The starting design was a three-helix minibinder of 63 residues, modelled against a PH domain-containing protein from Mytilus.

Target sequence: MRIDDGILTYIAASITVPITRQGFLWKKGENGNFLRRWFVLKRNMLFYFEKMNDKKPHGVIILEGVIAKRAADYSGLVFEISPSTGTEGRRYLLEASSDSEMKSWITSLSHSSFEVIKKQYEFLKKEYEKRLKRKKNPCDKPCS

Starting binder sequence: MTEFERILFQFLHDYKDDLKSGDPDILIKLFEDFIKKYPHLTESQHLYVAQVIQMFYEIKQNQ

Computed backbone of the complex, before any changes:
């Protein structure tokens, strides 16, 4: 994903949103060539940059409805990020420099979508219920 | 680009300033309105948006 309107840069640059994993990977581009990119995994977003110290991401992979696994139709150290149910979406092909690195990326990407989302949803739901109680519990003070 | 990705990026664009405010009342309203506007999205997709909104809350709390 290559759309960036500054809001993605804001998330990518924030030290408050911790980096789960970062490193160089080769990503298959539109023309079929693998190009070296600097990848930064933050929560449910996988940012990638042309160079390690770039401030603005070259693109982002939205980790919703996807799985990460070894790319069986490639030899070597290629893994994919692809739609989990065969629905719409792009297949991303990424090559690591070692088997250990590939497995670590697959593990990190697999964990980004479930446990973090559940905790964040429970927090927002709790805040929503607190706000709703304030509005639905009218002030019952006698002079109101 | 998937329908969800288009919706997500449009949402981030349209509400950038509200999101960056980190105000929990504003953020909760944005989430409520998002769910009402896009009821056809899956629970997983709604939860993804909740996580994104939560990041803006966290960023503001640590400034």
């Amino acid at each position: 994903m290559r759309i960036d309107d500054g809001i993605l840069t804001y998330i990518a640059a924030s030290i408050t949103v911790p980096i789960t994993r970062q490193g160089f990977l080769w990503k298959k581009g539109e023309n079929g060539n693998f190009l070296r990119r600097w990848f930064v995994l933050k929560r449910n977003m996988l940012f990638y940059f042309e160079k390690m110290n770039d401030k603005k991401p070259h693109g982002v992979i939205i980790l919703e409805g996807v799985i990460a696994k070894r790319a069986a139709d490639y030899s070597g150290l290629v893994f994919e990020i692809s739609p989990s149910t065969g629905t719409e979406g792009r297949r991303y092909l990424l090559e690591a420099s070692s088997d250990s690195e590939m497995k670590s990326w697959i593990t990190s990407l697999s964990h980004s979508s479930f446990e973090v989302i559940k905790k964040q949803y429970e927090f927002l739901k709790k805040e929503y219920e607190k706000r709703l109680k304030r509005k639905k519990n009218p002030c019952d003070k006698p002079c109101s | 680009m998937t329908e969800f990705e288009r919706i997500l990026f449009q949402f981030l664009h349209d509400y950038k300033d509200d999101l960056k405010s980190g105000d929990p009342d504003i953020l909760i309203k944005l989430f409520e309105d998002f769910i009402k506007k896009y009821p056809h999205l899956t629970e997983s997709q709604h939860l993804y948006v909740a996580q994104v909104i939560q990041m803006f809350y966290e960023i503001k709390q640590n400034q």

The binder's first helix lay against the target's N-terminal helix and a strand carrying I62, while its second met the target's long C-terminal helix around Y121 and Y128. Its third ran between these regions, past target R43, N44 and M45. All structures and binding changes described here were computed, not observed in an experiment.

The first variant was Y15N/Q51G. Binder Y15 had no steady target contact, whereas Q51 hydrogen-bonded to target N44 and lay against V116, I117 and Q120. Between the starting design and this variant, neither was the better predicted binder. N15 stayed off the target and G51 only grazed Q120, suggesting that the glutamine's contacts were dispensable. The starting design remained the running best.

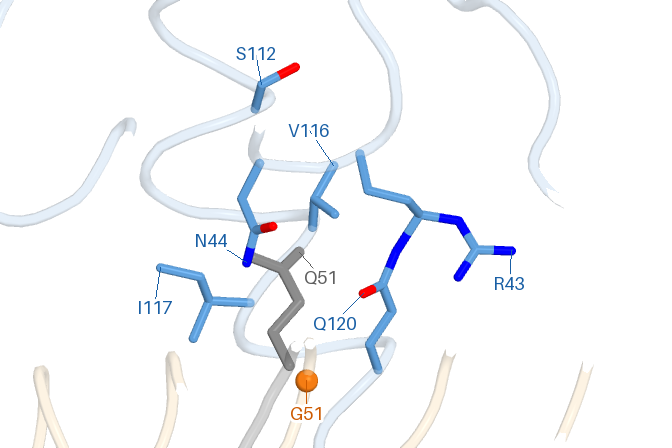
Q51G near target N44, V116, I117 and Q120, with the old side chain gray, the new one orange and target residues blue. The close-ups each come from a single predicted structure, whose polar contacts are dashed; the discussion ignores those that don't recur across predictions.

Q51G/I59T paired the same glycine swap with a change at binder I59, which touched target Y10, S14 and V17. Introduced together, the swaps improved predicted affinity, and both were carried forward. T59 hydrogen-bonded to target Y10 and made a backbone hydrogen bond with T16. Threonine is branched like isoleucine but carries a hydroxyl, which may suit this partly polar edge, although it was not tested alone.

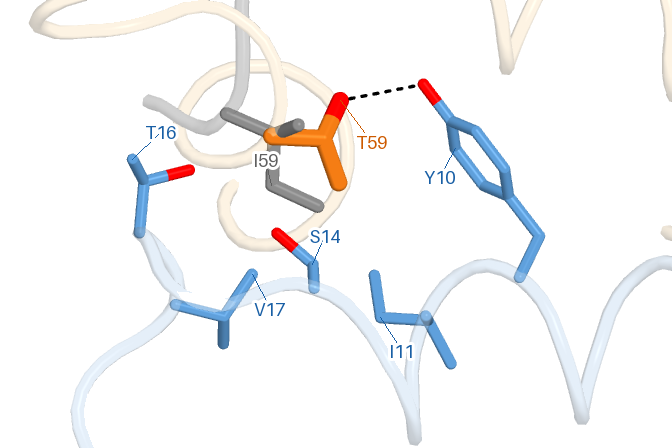
I59T beside target Y10, S14, T16 and V17.

In F9I/K20R, binder F9 had been nestled among target M1, I3, L8, V60 and I62, and K20 had rested on I7 and Y10. The pair impaired modelled binding and was dropped. I9 reached only target M1, while R20 stayed on I7 and Y10 but lost a backbone hydrogen bond. Either swap could have contributed, though isoleucine seemed too short to fill the ring's hydrophobic pocket.

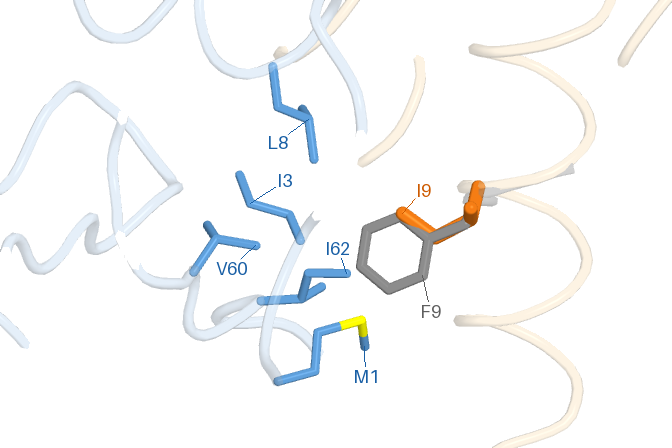
F9I among target M1, I3, L8, V60 and I62.

Q54L changed a single binder residue, which lay against target Q120 and F123. Predicted affinity increased, and this variant became the running best. L54 touched target R43 and Q120, and binder I28 gained contact with target Y121 and K125. The glutamine had made no hydrogen bond to the target, so a nonpolar side chain was probably a better match for the carbon stems of these long polar residues.

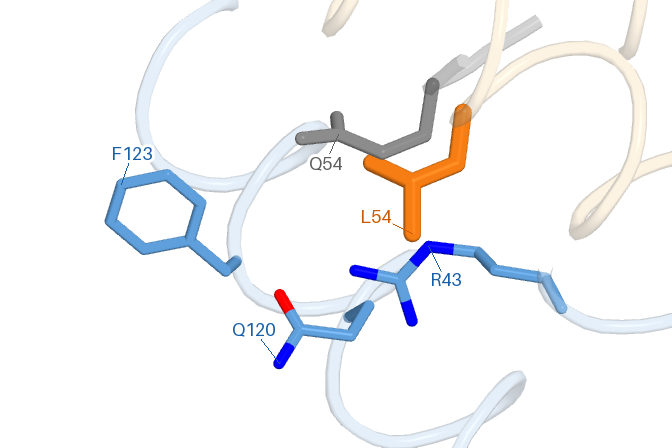
Q54L with target R43, Q120 and F123.

D23I/I28R replaced binder D23, which formed a salt bridge with target R131, and I28, which sat against Y121, L124, K125 and Y128. It yielded a binder expected to grip less firmly than the running best, and was set aside. I23 had no lasting contact, and R28 merely brushed target Y128. Losing a charge pair and a hydrophobic anchor together was a plausible cause.

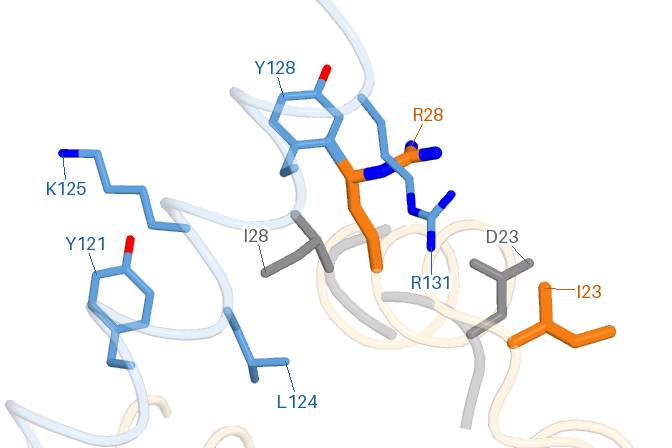
I28R and D23I with target Y121, L124, K125, Y128 and R131.

S44N/A50S altered binder S44, which grazed target E64 and F114, and A50, which rested on Y121. The swaps had no clear effect on predicted binding and were not kept. N44 of the binder made no steady contact, and S50 lightly touched target Q120, Y121 and L124. Neither polar group found a hydrogen-bond partner on the target, and apparently little was given up.

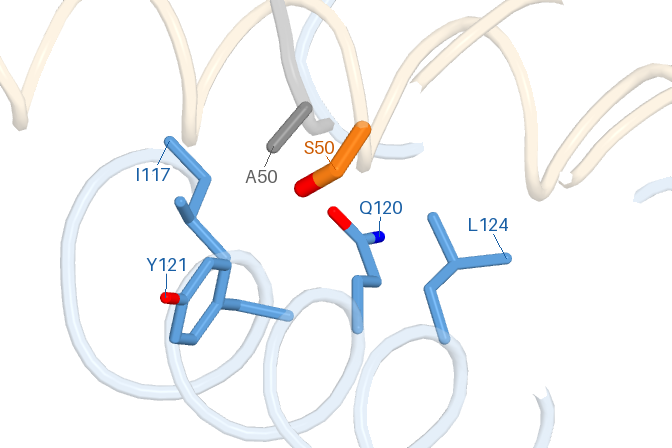
A50S near target I117, Q120, Y121 and L124.

Next came K16R/L47H. Binder K16 lay on target I7 and paired with D4, while L47 touched F114. Neither this variant nor the running best emerged as the stronger modelled binder, so the latter stayed. R16 kept the I7 contact without the salt bridge, and H47 still met target F114. A histidine ring could evidently stand in for leucine against that aromatic face.

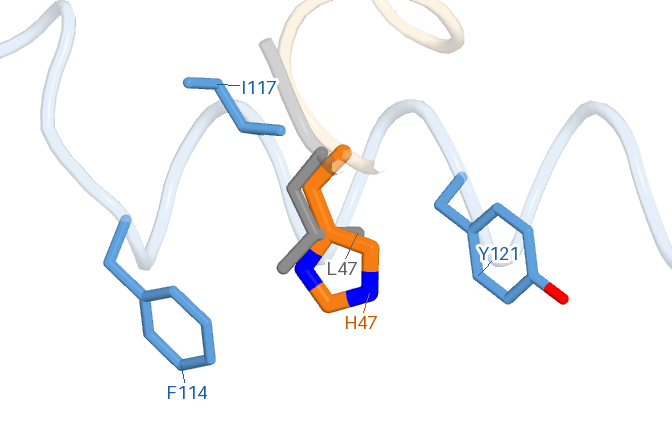
L47H with target F114, I117 and Y121.

E5A/P24K changed binder E5, which lay against target I62, and P24, which touched R131. With these swaps, predicted affinity was severely compromised, and both were discarded. A5 lost touch with the target. K24 formed a salt bridge with target E127, but binder I28 came away from target Y121 and L124. The new charge pair may have come at the expense of the second helix's seating, though the lost E5 contact could also have mattered.

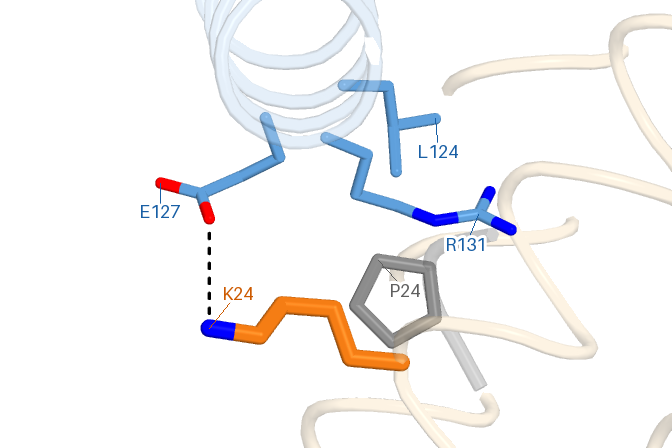
P24K near target L124, E127 and R131.

Y57W enlarged a binder aromatic residue that rested on target L124. The swap did not move computed binding and was left behind. W57 reached both F123 and L124 of the target, while binder I28 lost its contacts with target Y121 and K125. Added contact in one place may have been offset in another.

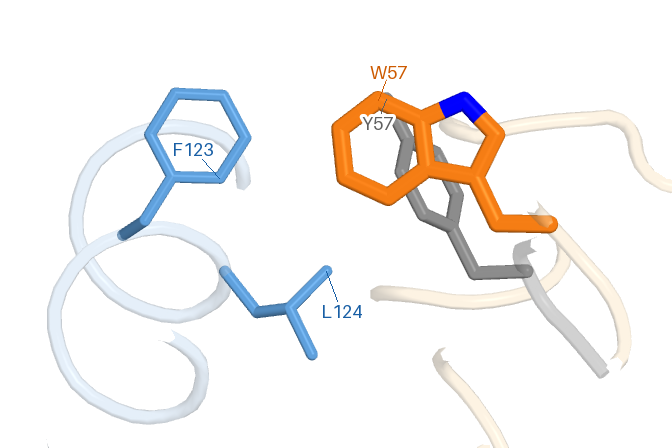
Y57W against target F123 and L124.

Y48K replaced a binder tyrosine that lay among target N44, I62, L63 and E64 and hydrogen-bonded to the backbone of N44 and L63. Predicted affinity fell far below that of the running best, and the swap was rejected. No reliable bound arrangement emerged, so there were no new contacts to read. A flexible, charged lysine was probably a poor substitute for a broad ring in this enclosed site.

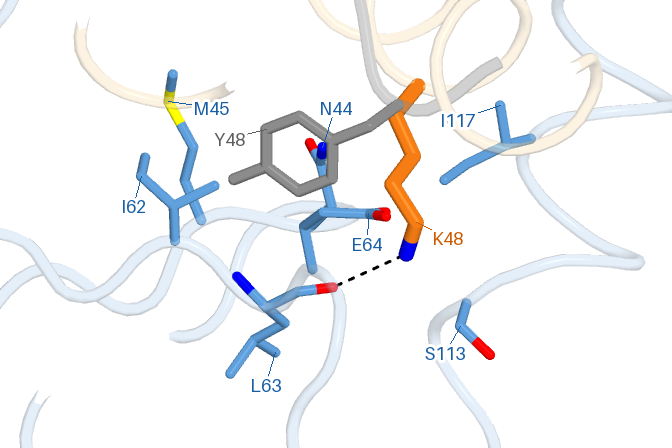
Y48K with target N44, M45, I62, L63 and E64.

F31G/Y48F changed the same tyrosine along with binder F31, which touched target Y121. The resulting binder was predicted to grip more firmly and became the running best. F48 gave up the hydrogen bonds but kept the tyrosine's neighbours and added target M45. G31 hardly touched target Y121, which now hydrogen-bonded to binder E32. Read alongside Y48K, this suggested that the ring mattered more than its hydroxyl, although the gain could not be assigned to either swap.

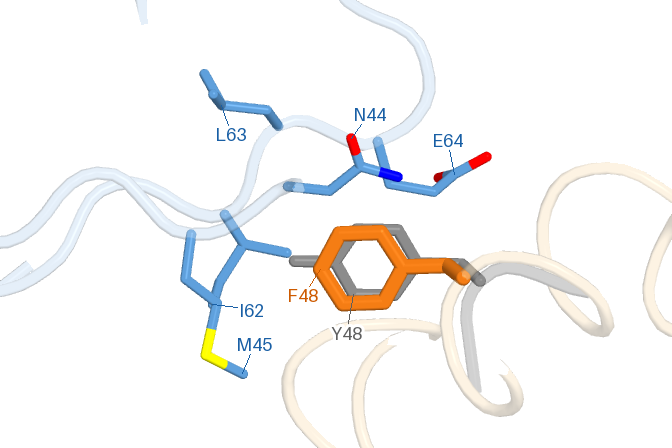
Y48F among target N44, M45, I62, L63 and E64.

P24D/S44D placed acids at two binder positions with only glancing contacts, P24 with target R131 and S44 with E64 and F114. The pair left predicted binding about the same and was not adopted. D24 still only grazed target R131, and D44 rested on F114. Neither formed a salt bridge with the target. Proline appeared unnecessary at position 24, so its removal alone was unlikely to explain E5A/P24K.

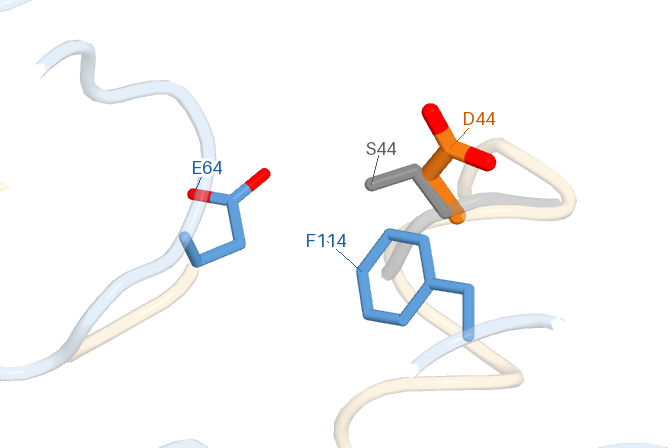
S44D near target E64 and F114.

In E3L/Q61T, binder E3 had made a backbone hydrogen bond with target E88, and Q61 had skimmed T16. The predictions favored neither this variant nor the running best, which was retained. L3 made the same hydrogen bond and T61 the same faint contact. A bond made through the backbone can survive a change of side chain, which probably explained the tolerance at position 3.

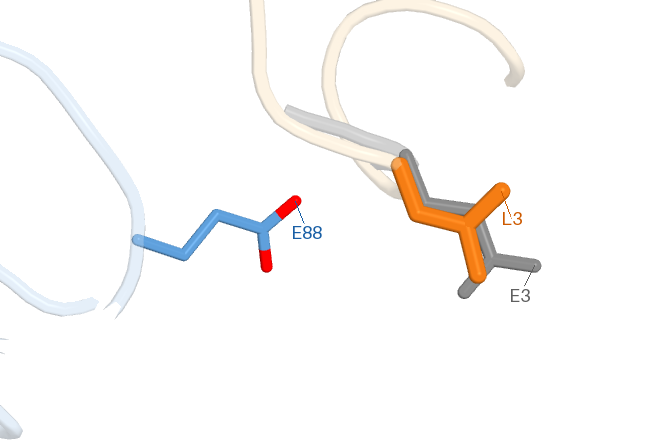
E3L beside target E88.

I28Y/M55W enlarged two binder residues: I28, on target Y121, L124, K125 and Y128, and M55, among I11, V17, K42, R43 and M45. Introduced into the binder, they gave a much poorer predicted affinity and were dropped. Y28 kept the same partners, and W55 lost only target M45. These contacts hardly explained so large a fall, though rigid rings may have crowded sites that fitted slimmer side chains.

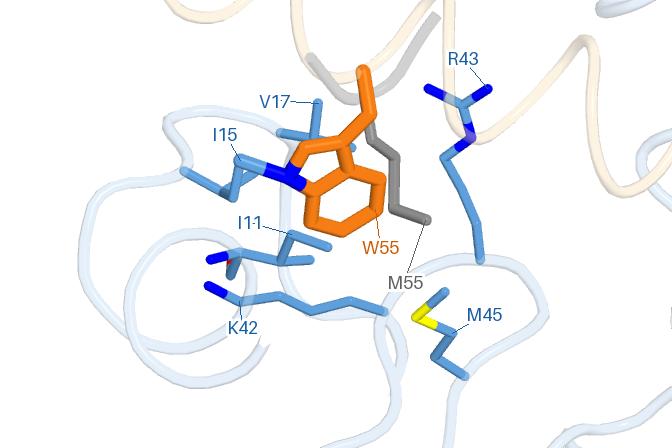
M55W among target I11, V17, K42, R43 and M45.

I28D/F56M changed that isoleucine again, together with binder F56, which lay on target I7, Y10 and I11. The pair badly impaired modelled binding and was not carried forward. M56 kept the ring's neighbours, but D28 held on to target Y128 alone. A short acid was probably ill suited to this largely hydrophobic patch, although methionine may also have covered its site less well than phenylalanine.

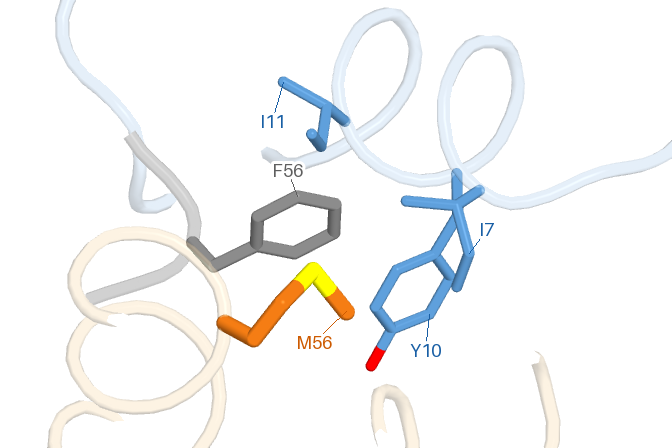
F56M against target I7, Y10 and I11.

F4N/G51E altered binder F4, which rested on target E64, and G51, which lay just within reach of R43 and I117. Predicted affinity dropped steeply relative to the running best, which stood. The complex could not be modelled with confidence. Glutamine had fitted at position 51 earlier, so size alone was an unlikely cause. Burying a charge there, or losing the F4 ring, were both possibilities.

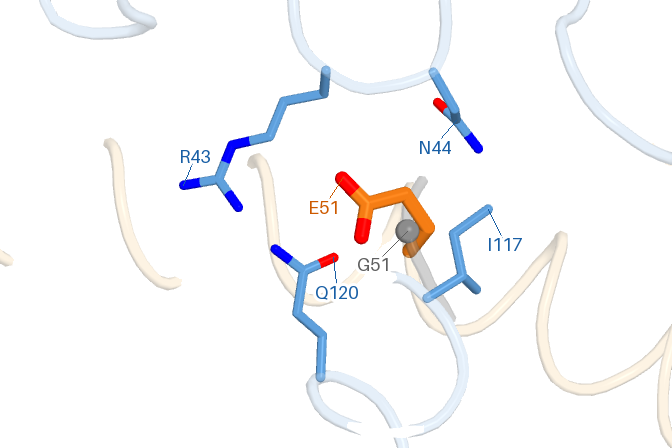
G51E near target R43, N44, I117 and Q120.

L47K/T59I replaced binder L47, now against target F114 and K118, and T59, which touched Y10 and made a backbone hydrogen bond with T16. It yielded a binder expected to grip far less firmly, and was discarded. K47 only brushed target I117, while I59 returned to Y10, S14 and V17 without the T16 bond. Repulsion from target K118 could explain why lysine might fare worse than histidine had, but the swap also undid part of an earlier gain, so the blame could not be divided.

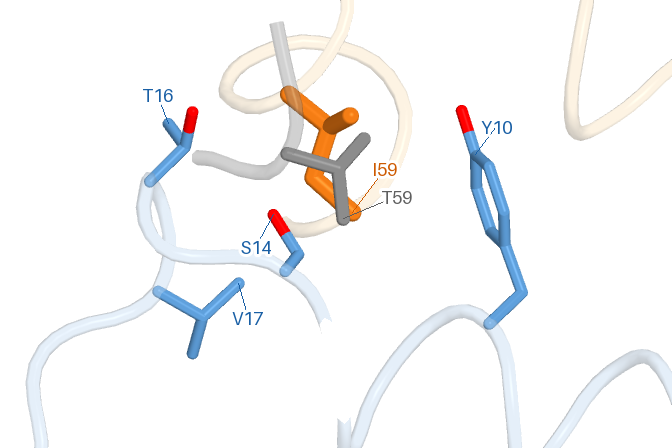
T59I beside target Y10, S14, T16 and V17.

K20S/Q45R changed binder K20, which lay on target I7 and Y10 with a backbone hydrogen bond to the latter, and Q45, which touched E64. The swaps had no clear effect on computed binding and were not kept. S20 retained only its packing against target Y10, while R45 formed a salt bridge with E64. The loss and gain may have cancelled, or both may have been minor.

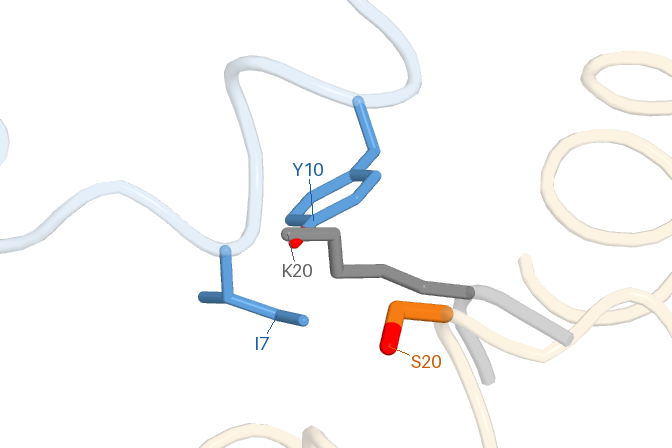
K20S near target I7 and Y10.

The best design overall carried F31G/Y48F/Q51G/Q54L/I59T and was predicted to bind far better than the starting design, with a confidently modelled interface.

Final binder sequence: MTEFERILFQFLHDYKDDLKSGDPDILIKLGEDFIKKYPHLTESQHLFVAGVILMFYETKQNQ

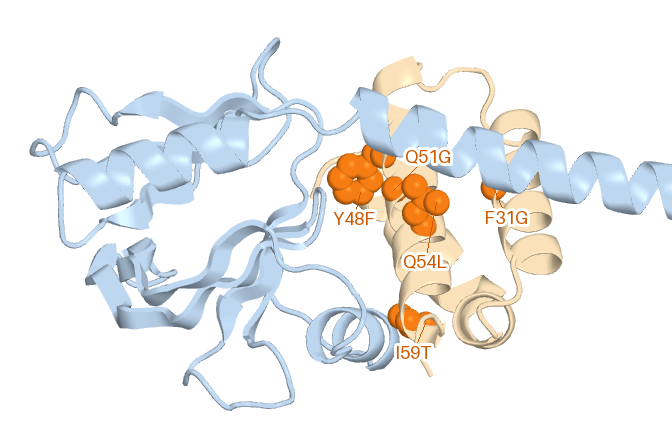
The whole final complex, with the target pale blue, the binder pale orange and the side chains that differ from the start as orange spheres.

For this target, the predictions favored well-fitted hydrophobic side chains along the third helix. The clearest cases were an aromatic ring at binder position 48, beside target M45 and I62, and leucine at 54, against R43 and Q120. The favored design also kept F9 near target L8 and I62, I28 on the Y121 to Y128 patch, M55 between I11 and M45, and F56 on I7, Y10 and I11, though these were only tested in paired swaps. Around that core, it had glycine at 31 and 51, threonine at 59 by target Y10 and T16, and an uncharged residue at 47 against F114.

The predictions argued against lysine at binder position 48 and, less directly, against charge at 28, 47 or 51, bulky rings at 28 or 55, a shorter side chain at 9, and the E5A/P24K combination. Swaps at positions 3, 16, 44, 45, 50, 57 and 61 were tolerated without benefit, and a new salt bridge at the rim was no guarantee of better predicted binding.